The target is a bacterial ABC transporter.

Target sequence: MIQVENLWVEYRDFSLKEINLTVPSSSCHLLIGPTGCGKTTLLEAILGFKKVSQGSIFLEGKDISHLPVHKRGFSYVPQDLAIFPHLTVEENITYGIKFGKVENKQERIRFAFELAEAFGISHLLKKKASFLSGGERQRVALARALASGQRYLLLDEPFSSLHEGLKRELWLLLKELQKTLGLTILMVSHDLEETFFMADYVTVMIEGKILQSDTKEKVYREPKNIKVASYFGIKNIFNGIIKKIDHKDATIFCEEINKEITLPREKILKISSSQIKFGIREEEIIILRPDLPSKKENLIEGIVEEIYPFGPKTWVRFKPLYSKKAIEIILPDYALNKINLRPSKKITVTLPKEKIFVLEED

Starting minibinder sequence: GGFEKLLKIAKDEYGFTDEELDVVEEVLEIQYEVFGIKFSDVNLDEWTEKDLRGLAIINKMDFMPSIEELVEKRRQ

In silico complex, binder last:
Amino acid sequence: MIQVENLWVEYRDFSLKEINLTVPSSSCHLLIGPTGCGKTTLLEAILGFKKVSQGSIFLEGKDISHLPVHKRGFSYVPQDLAIFPHLTVEENITYGIKFGKVENKQERIRFAFELAEAFGISHLLKKKASFLSGGERQRVALARALASGQRYLLLDEPFSSLHEGLKRELWLLLKELQKTLGLTILMVSHDLEETFFMADYVTVMIEGKILQSDTKEKVYREPKNIKVASYFGIKNIFNGIIKKIDHKDATIFCEEINKEITLPREKILKISSSQIKFGIREEEIIILRPDLPSKKENLIEGIVEEIYPFGPKTWVRFKPLYSKKAIEIILPDYALNKINLRPSKKITVTLPKEKIFVLEED
Amino acid sequence: GGFEKLLKIAKDEYGFTDEELDVVEEVLEIQYEVFGIKFSDVNLDEWTEKDLRGLAIINKMDFMPSIEELVEKRRQ
């Protein structure tokens, strides 16, 4: 596993601050956050390209903080891919093997050709890299990086220049190779679909700090604070006042929607103030169907303001009665047709208790 | 030119020492000779900064033993 402990990196105008990160062995860990938040700097510090001010970096329990870059045991694909345009695909993939001091050169060259086959680029081996398409360049860069035989792969936005069809192909291929080769991957990305497809673990970095690091399910369902929730584009975030706490539930008054909301007590255990921020994902809100039985949790009546079809999904803006704020809802298109939803229609929605999350203070 | 940009990137972004920079051209000549290419014929002025960063990264990760050997020779 890769472990980063109390890491500080100082720049003129920027710093990484008190970074703690664990990348479990044989897992895929996604590091995400806004442009300029320090994701590439953290990768480069782990690789040894950036000087650290404080803290330690461990690989399989060994302190590697003072090792030079070439002795740390990482494979790396930078955002720029590091492909030599004047060399063939074969020359690029074998470059480090032919000129480096490596044991078993013949075996490593054979492995490099096996990687070319796995990435579906064996037919391109004699082609100059300058003539490669976008998806082919990424495949060559990955093959070259893995040809070292290292089990620890650091990737800096490896697919950002590709359109969706090519991205998805490479995601699947990389996941298959991760299992086959037993890779431990730390990947920087700004693409949320890529993140939740590829990841076992997700770390959110903002302004040089890690704000949340956990399984992808936990980061998705339970954003830690408003900065994380805002990064995910969650629209349904409200202010509330805790009114009552019993053995199972807490009752929150939300003035913005003029409603009392009930949620499980354990969601507020870490909250020290009576004033809280809470939210719910747009896809977790249920429109009540009068022809079907439903849970009667947190029922809210209101008016449909807008309906916005979006491919296989529909975005609905819902205004609760006597509210100051709308609630955003996302439905699959097949559900829209069954409800006969129209602007100005009066509907009732339910906010399932278990789907409500509570935001911690920054 | 392009070679000067490469050296600046290698020093400023990837932590090459002045001694390591002094041998970079010789290391690149050796690397390209195996492919039958004179490095002097490679026009780095045509390379993007992205390609130059890639070259610096590859040398730092894969070729430091070769660089260290040449630096040590020059110290003697």
């Amino acid at each position: 596993m890769i472990q980063v402990e109390n890491l500080w990196v100082e720049y003129r105008d920027f710093s990484l601050k008190e970074i703690n990160l664990t990348v479990p062995s044989s897992s895929c860990h996604l590091l995400i956050g806004p442009t300029g938040c320090g994701k590439t700097t953290l990768l480069e510090a782990i690789l040894g390209f950036k000087k650290v001010s404080q803290g330690s970096i461990f690989l399989e329990g060994k302190d590697i903080s003072h090792l030079p870059v070439h002795k740390r045991g990482f494979s790396y694909v930078p955002q720029d891919l590091a492909i030599f345009p004047h060399l063939t695909v074969e020359e690029n993939i074998t470059y480090g093997i032919k000129f480096g001091k490596v044991e078993n050169k013949q075996e490593r060259i054979r492995f490099a050709f096996e990687l070319a086959e796995a990435f579906g680029i064996s037919h391109l081996l004699k082609k100059k890299a300058s003539f490669l398409s976008g998806g082919e360049r990424q495949r060559v860069a990955l093959a070259r990086a893995l040809a070292s035989g290292q089990r620890y792969l650091l990737l800096d936005e490896p697919f950002s220049s590709l359109h969706e069809g090519l991205k998805r192909e490479l995601w699947l291929l990389l996941k298959e190779l991760q299992k086959t080769l037993g890779l431990t991957i730390l990947m920087v990305s700004h693409d949320l679909e890529e993140t939740f497809f590829m990841a076992d673990y997700v770390t959110v970095m903002i302004e040089g700090k890690i704000l949340q690091s956990d399984t992808k399910e936990k980061v998705y369902r339970e954003p830690k604070n408003i900065k994380v929730a805002s990064y995910f584009g969650i629209k349904n975030i409200f202010n509330g006042i805790i009114k009552k706490i019993d053995h199972k539930d807490a009752t929150i008054f939300c003035e913005e929607i003029n409603k009392e909301i009930t949620l499980p007590r354990e969601k507020i255990l870490k909250i020290s103030s009576s004033q809280i921020k809470f939210g719910i994902r747009e896809e977790e809100i249920i429109i009540l169907r009068p022809d079907l039985p439903s849970k009667k949790e947190n029922l809210i009546e209101g008016i449909v303001e807008e309906i916005y079809p979006f491919g296989p999904k529909t975005w609905v803006r819902f205004k609760p009665l006597y509210s100051k704020k709308a609630i955003e809802i996302i439905l699959p298109d097949y559900a829209l047709n069954k409800i006969n939803l129209r602007p100005s229609k009066k509907i009732t929605v339910t906010l399932p208790k278990e789907k409500i999350f509570v935001l911690e203070e920054d | 030119g392009g070679f000067e940009k490469l050296l600046k990137i290698a020093k400023d972004e990837y932590g090459f020492t002045d001694e390591e920079l002094d041998v970079v051209e010789e290391v690149l000549e050796i690397q390209y000779e195996v492919f039958g290419i004179k490095f002097s014929d490679v026009n780095l002025d045509e390379w993007t900064e992205k390609d130059l960063r890639g070259l610096a990264i590859i040398n730092k990760m894969d070729f430091m033993p070769s660089i260290e050997e040449l630096v040590e020779k020059r110290r003697q």

All structures and outcomes described here are computational predictions, and none has been checked by experiment.

## Position 55

The first candidate puts lysine in place of the binder's Leu55, and the modelled interface deteriorates. Leucine, on helix 3, rests against target Phe84. Lysine still reaches Phe84 and adds target Ala82, but the binder shifts: its Trp47, Ile57 and Ile58 lose target Phe84, Pro78 and Ala82, respectively. A charge probably suits this nonpolar patch poorly. The starting design remains the running best.

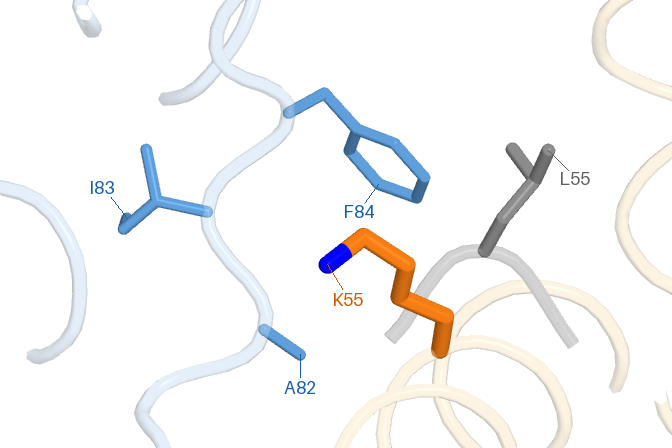
Lysine (orange) in place of Leu55 (gray), with target Ala82, Ile83 and Phe84 in blue. Only one of the repeated predictions is pictured each time, with dashes for its possible hydrogen bonds; the text follows the consensus of the predictions, so the two can differ.

## Positions 14, 55 and 58

With arginine in place of Tyr14, alanine in place of Leu55 and valine in place of Ile58, the modelled interface deteriorates. On helix 1, arginine gives up the tyrosine's contact with target Phe49. Both smaller side chains on helix 3 still touch target Phe84, but valine no longer reaches target Ala82. Thinner hydrophobic packing is a plausible cause, though no single substitution can be blamed.

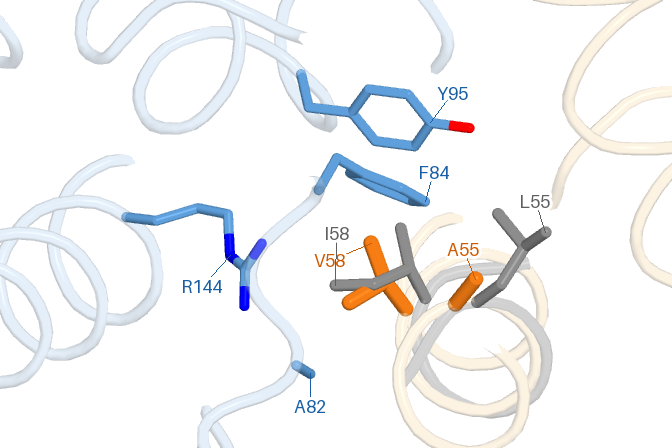
Valine in place of Ile58 and alanine in place of Leu55, near target Ala82, Phe84 and Tyr95.

## Positions 31, 51 and 68

This candidate has leucine in place of each of Gln31, Asp51 and Glu68, and the modelled interface deteriorates sharply. Gln31, on helix 2, hydrogen-bonds to target Tyr95, while Asp51 lies against target Pro85 and Glu68 grazes target His70. The candidate cannot be placed reliably, so contacts do not show which substitution matters.

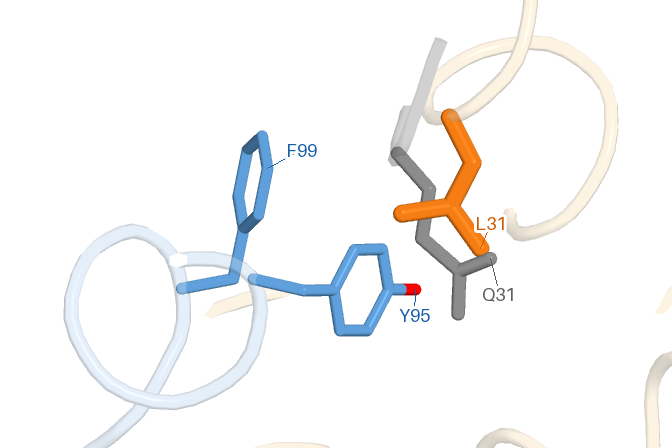
Leucine in place of Gln31, beside target Tyr95 and Phe99.

## Position 58

Glutamate in place of Ile58 makes the modelled interface deteriorate severely. The isoleucine sits among target Ala82, Phe84 and Tyr95, and with glutamate no dependable binding arrangement emerges. Burying a carboxylate among these side chains would strip it of water with little compensation, which probably explains the result.

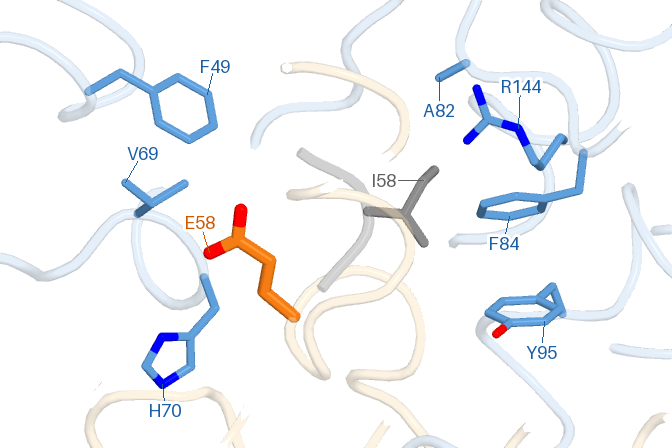
Glutamate in place of Ile58, overlaid on the earlier pose near target Ala82, Phe84 and Tyr95.

## Positions 35, 50 and 53

Isoleucine in place of Phe35, arginine in place of Lys50 and asparagine in place of Arg53 come together, and the modelled interface deteriorates greatly. Phe35, on helix 2, spans target Leu87, Glu91, Tyr95 and Phe99. Lys50 meets target Asp80, which Arg53 only brushes. Losing the broad aromatic ring may be costly, but that change is not isolated and the candidate's placement is uncertain.

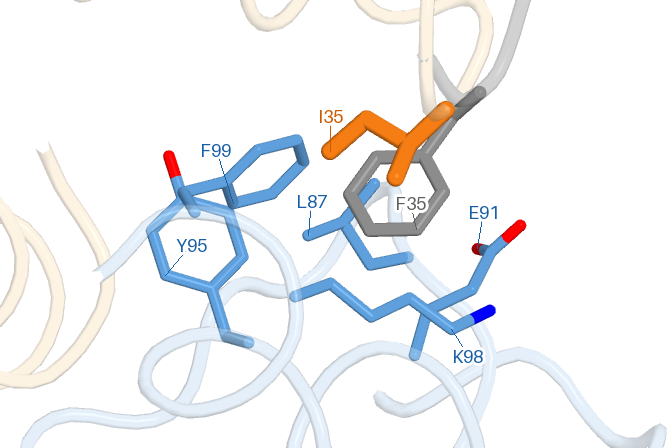
Isoleucine in place of Phe35, overlaid on the earlier pose near target Leu87, Glu91, Tyr95 and Phe99.

## Position 62

When glutamate stands in place of Asp62, the modelled interface deteriorates. The aspartate, on helix 3, lies against target Gly96, whereas glutamate meets target His70 in a shifted complex. New salt bridges form elsewhere, but the binder's Tyr14, Gln31 and Trp47 lose target Phe49, Phe99 and Phe84, respectively. Since the charge is unchanged, side-chain length appears to matter here.

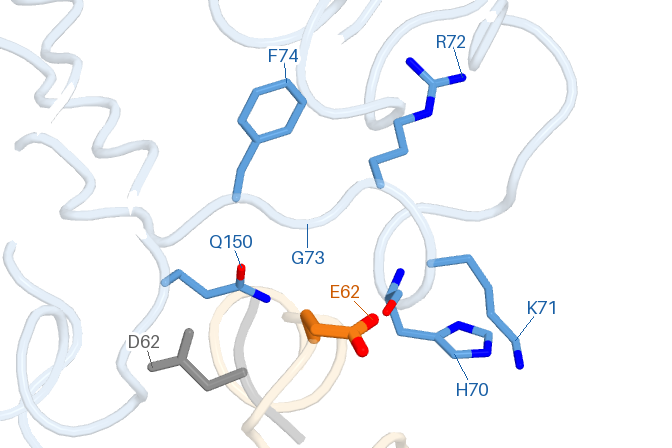
Glutamate in place of Asp62 near target His70, with the earlier binder overlaid on the new pose.

## Position 14

With tryptophan in place of Tyr14, the modelled interface deteriorates markedly. Tyrosine contacts target Phe49, while the candidate finds no convincing position on the target. Tryptophan is also aromatic, so its greater bulk or the missing hydroxyl may be responsible.

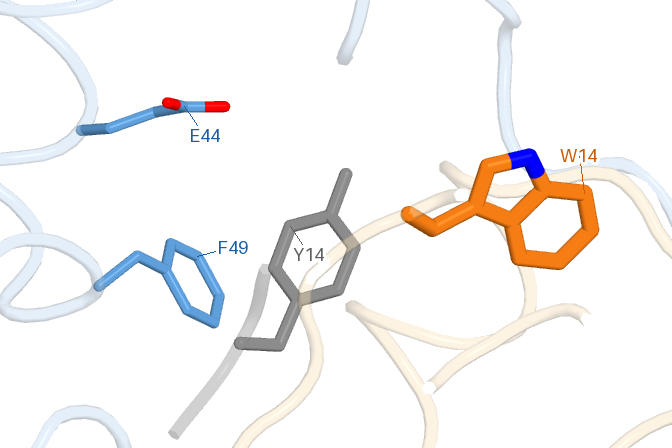
Tryptophan in place of Tyr14, overlaid on the earlier pose beside target Glu44 and Phe49.

## Positions 30, 51 and 58

This candidate carries leucine in place of Ile30, glycine in place of Asp51 and threonine in place of Ile58. The modelled interface deteriorates. Ile30 only skims target Phe99, Asp51 touches target Pro85, and Ile58 occupies the patch around target Phe84. Glycine could loosen helix 3 and threonine brings polarity to that patch, but the predicted complex is too uncertain to support either explanation.

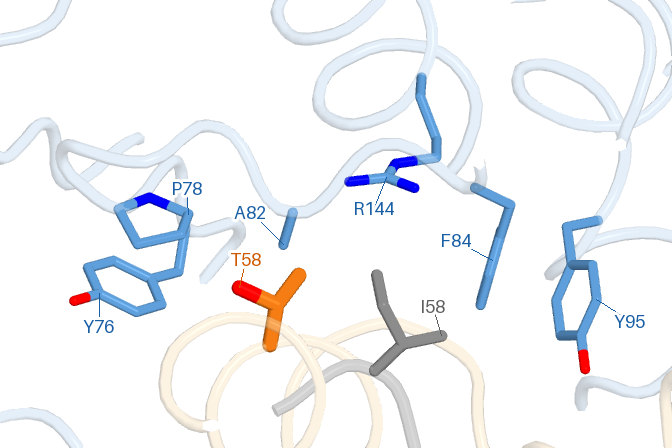
Threonine in place of Ile58, among target Ala82, Phe84 and Tyr95.

## Position 54

Tyrosine in place of Gly54 causes the modelled interface to deteriorate steeply. The glycine, on helix 3, makes only glancing contact with target Ala82, and the candidate has no well-defined placement. What looks like space to fill may instead be a close approach that leaves no room for a ring.

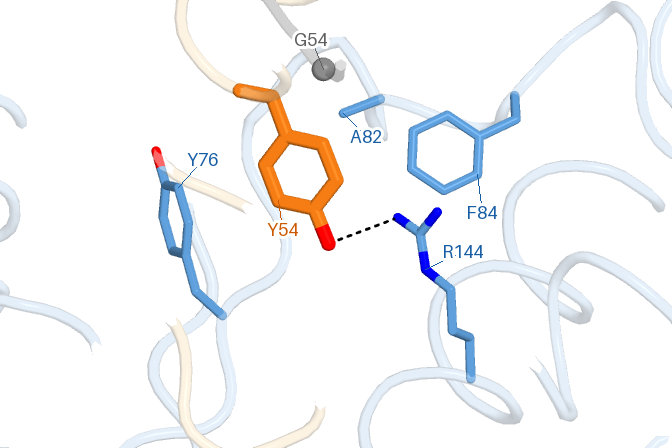
Tyrosine in place of Gly54, near target Tyr76, Ala82, Phe84 and Arg144.

## Positions 35, 47 and 51

With arginine in place of Phe35, histidine in place of Trp47 and leucine in place of Asp51, the modelled interface deteriorates severely. In the running best, Phe35 covers target Tyr95 and its neighbours, the loop residue Trp47 meets target Phe84 and His86, and Asp51 touches target Pro85. No trustworthy complex is predicted, plausibly because two large hydrophobic side chains are lost at once, though the three effects cannot be separated.

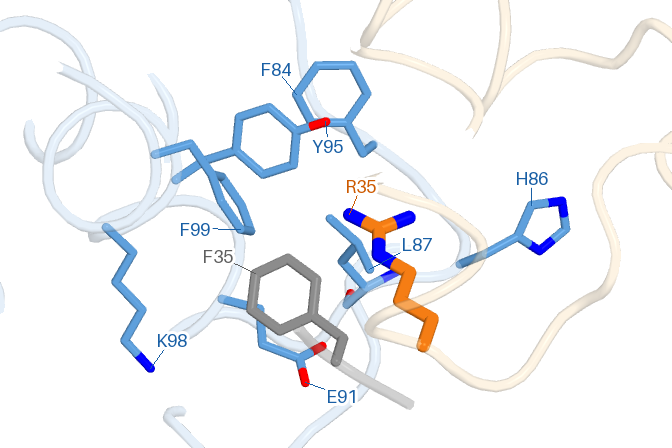
Arginine in place of Phe35, overlaid on the earlier pose near target Leu87, Glu91, Tyr95 and Phe99.

## Position 55 revisited

Aspartate in place of Leu55 makes the modelled interface deteriorate sharply. Leucine's packing against target Phe84 gives way to a binder with no settled position. Both charges have now fared poorly here, suggesting a need for nonpolar surface. Lysine may be less damaging because its long hydrocarbon stem can still lie against the ring.

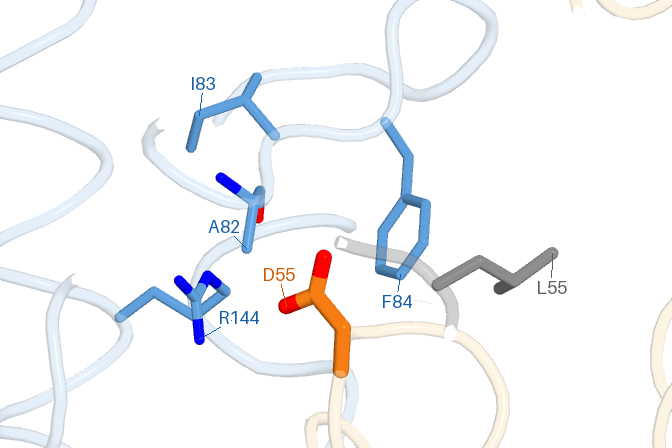
Aspartate in place of Leu55, overlaid on the earlier pose near target Ala82, Ile83 and Phe84.

## Positions 31, 49 and 71

Here asparagine in place of Gln31 accompanies isoleucine in place of both Glu49 and Val71, and the modelled interface deteriorates greatly. Of the original residues, only Gln31 steadily touches the target, at Tyr95 and Phe99. Asparagine may be too short to reach them, but the candidate's placement is unreliable, and indirect effects from the two helix 3 substitutions remain possible.

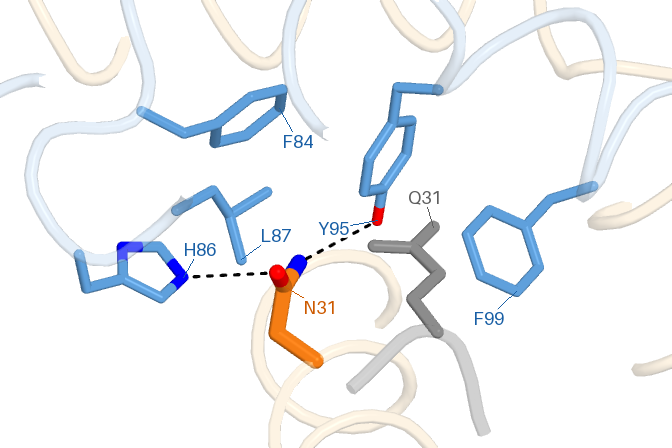
Asparagine in place of Gln31, near target Phe84, Tyr95 and Phe99.

## Position 63

With methionine in place of Phe63, the modelled interface improves. The phenylalanine, on helix 3, touches target Tyr95, Gly96, Phe99 and Gly100, whereas methionine keeps only Phe99. The contacts alone do not explain the gain, although a flexible nonpolar chain may fit more easily than a rigid ring. This candidate becomes the running best.

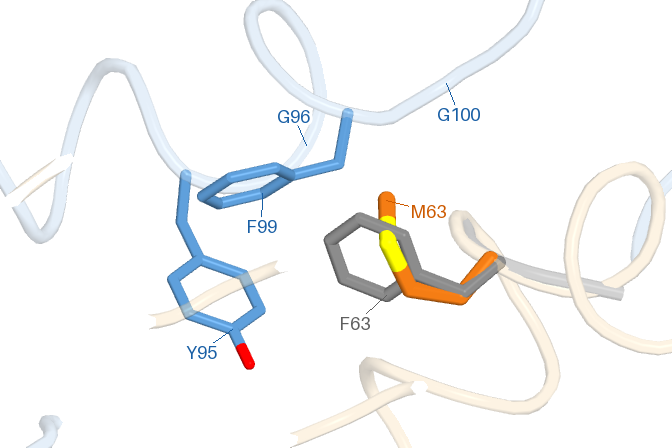
Methionine in place of Phe63, beside target Tyr95, Gly96, Phe99 and Gly100.

## Position 31

Phenylalanine in place of Gln31 is added to the running best, and the modelled interface improves. The ring gives up glutamine's hydrogen bond to target Tyr95, but still lies against target Tyr95 and Phe99 and now reaches target Phe84. The binder's Asp62 gains a hydrogen bond to that tyrosine, and its Asp51 forms a salt bridge with target Arg137. An aromatic side chain seems to suit this cluster of target rings, and it is carried forward with Met63.

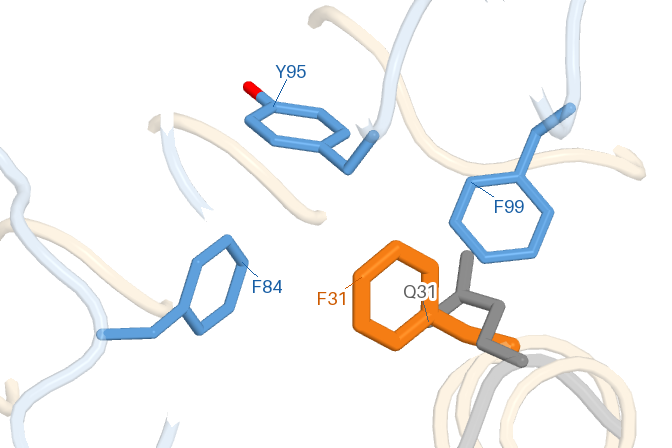
Phenylalanine in place of Gln31, among target Phe84, Tyr95 and Phe99.

## Position 32

When glutamate is put in place of Tyr32, the modelled interface deteriorates markedly. In the running best, this helix 2 tyrosine rests on target His86 and hydrogen-bonds to it, while glutamate makes no lasting contact. Despite some new packing elsewhere, the binder also loses the contact of Phe31 with target Phe84, the Asp51 salt bridge and the Asp62 hydrogen bond. Tyr32 probably helps to orient the wider interface, and it is retained.

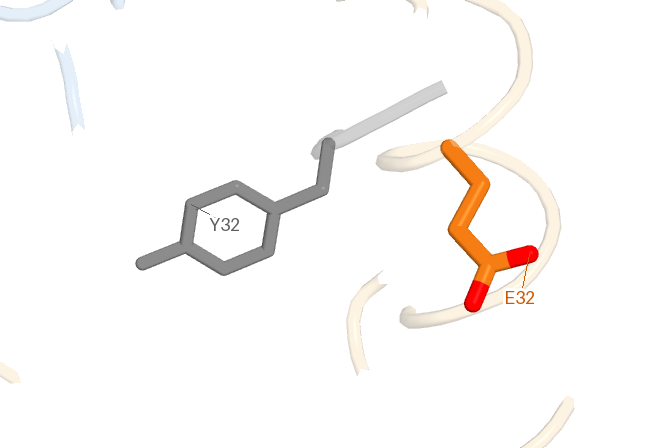
Glutamate in place of Tyr32, with the earlier binder overlaid on the new pose and no target residue near enough to draw.

## Positions 10, 12 and 51

This candidate combines leucine in place of Ala10 with glutamate in place of both Asp12 and Asp51. The modelled interface improves, and all three substitutions are kept. Positions 10 and 12, on helix 1, make no steady target contact before or after. Glu51 stays against target Pro85 but lacks the salt bridge to target Arg137. Elsewhere, the binder's Phe31 gains target Leu87 and its Glu69 regains a salt bridge with target Lys101. The benefit may be indirect and cannot be assigned to one substitution.

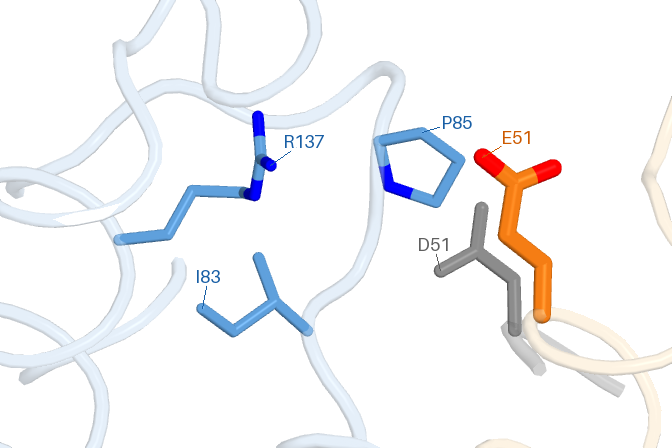
Glutamate in place of Asp51, near target Ile83, Pro85 and Arg137.

## The resulting design

The best design overall carries Leu10, Glu12, Phe31, Glu51 and Met63. Its modelled interface improves greatly on that of the starting design and is predicted with confidence.

Final sequence: GGFEKLLKILKEEYGFTDEELDVVEEVLEIFYEVFGIKFSDVNLDEWTEKELRGLAIINKMDMMPSIEELVEKRRQ

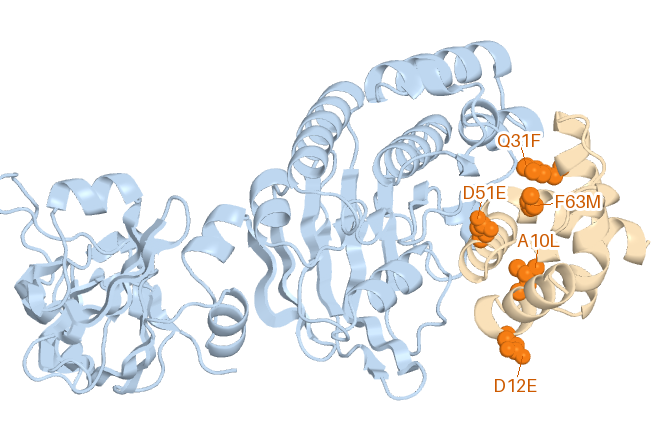
The whole final complex, with the target in pale blue, the binder in pale orange and the side chains that differ from the start as orange spheres.

The predictions favor a binder that covers the target's Phe84, Tyr95 and Phe99 with well-fitted hydrophobic side chains: aromatic rings at binder positions 31 and 35, aliphatic residues at 55 and 58, and methionine rather than phenylalanine at 63. Beside this core, they favor tyrosine at 32 against target His86 and at 14 against target Phe49. The best design also keeps Trp47 on target Pro85 and His86, and Ile57 and Met61 on target Tyr76. Its polar links include Asp62 to target Tyr95, Glu68 to target His70 and Glu69 to target Lys101.

Single substitutions argue against charge at binder position 55, glutamate at 32, 58 or 62, a bulky ring at 54 and tryptophan at 14. The case for keeping Phe35 and Trp47 is less direct, because they change only alongside other residues. Throughout, the predictions appear to reward the fit of the hydrophobic core more than additional bulk or salt bridges.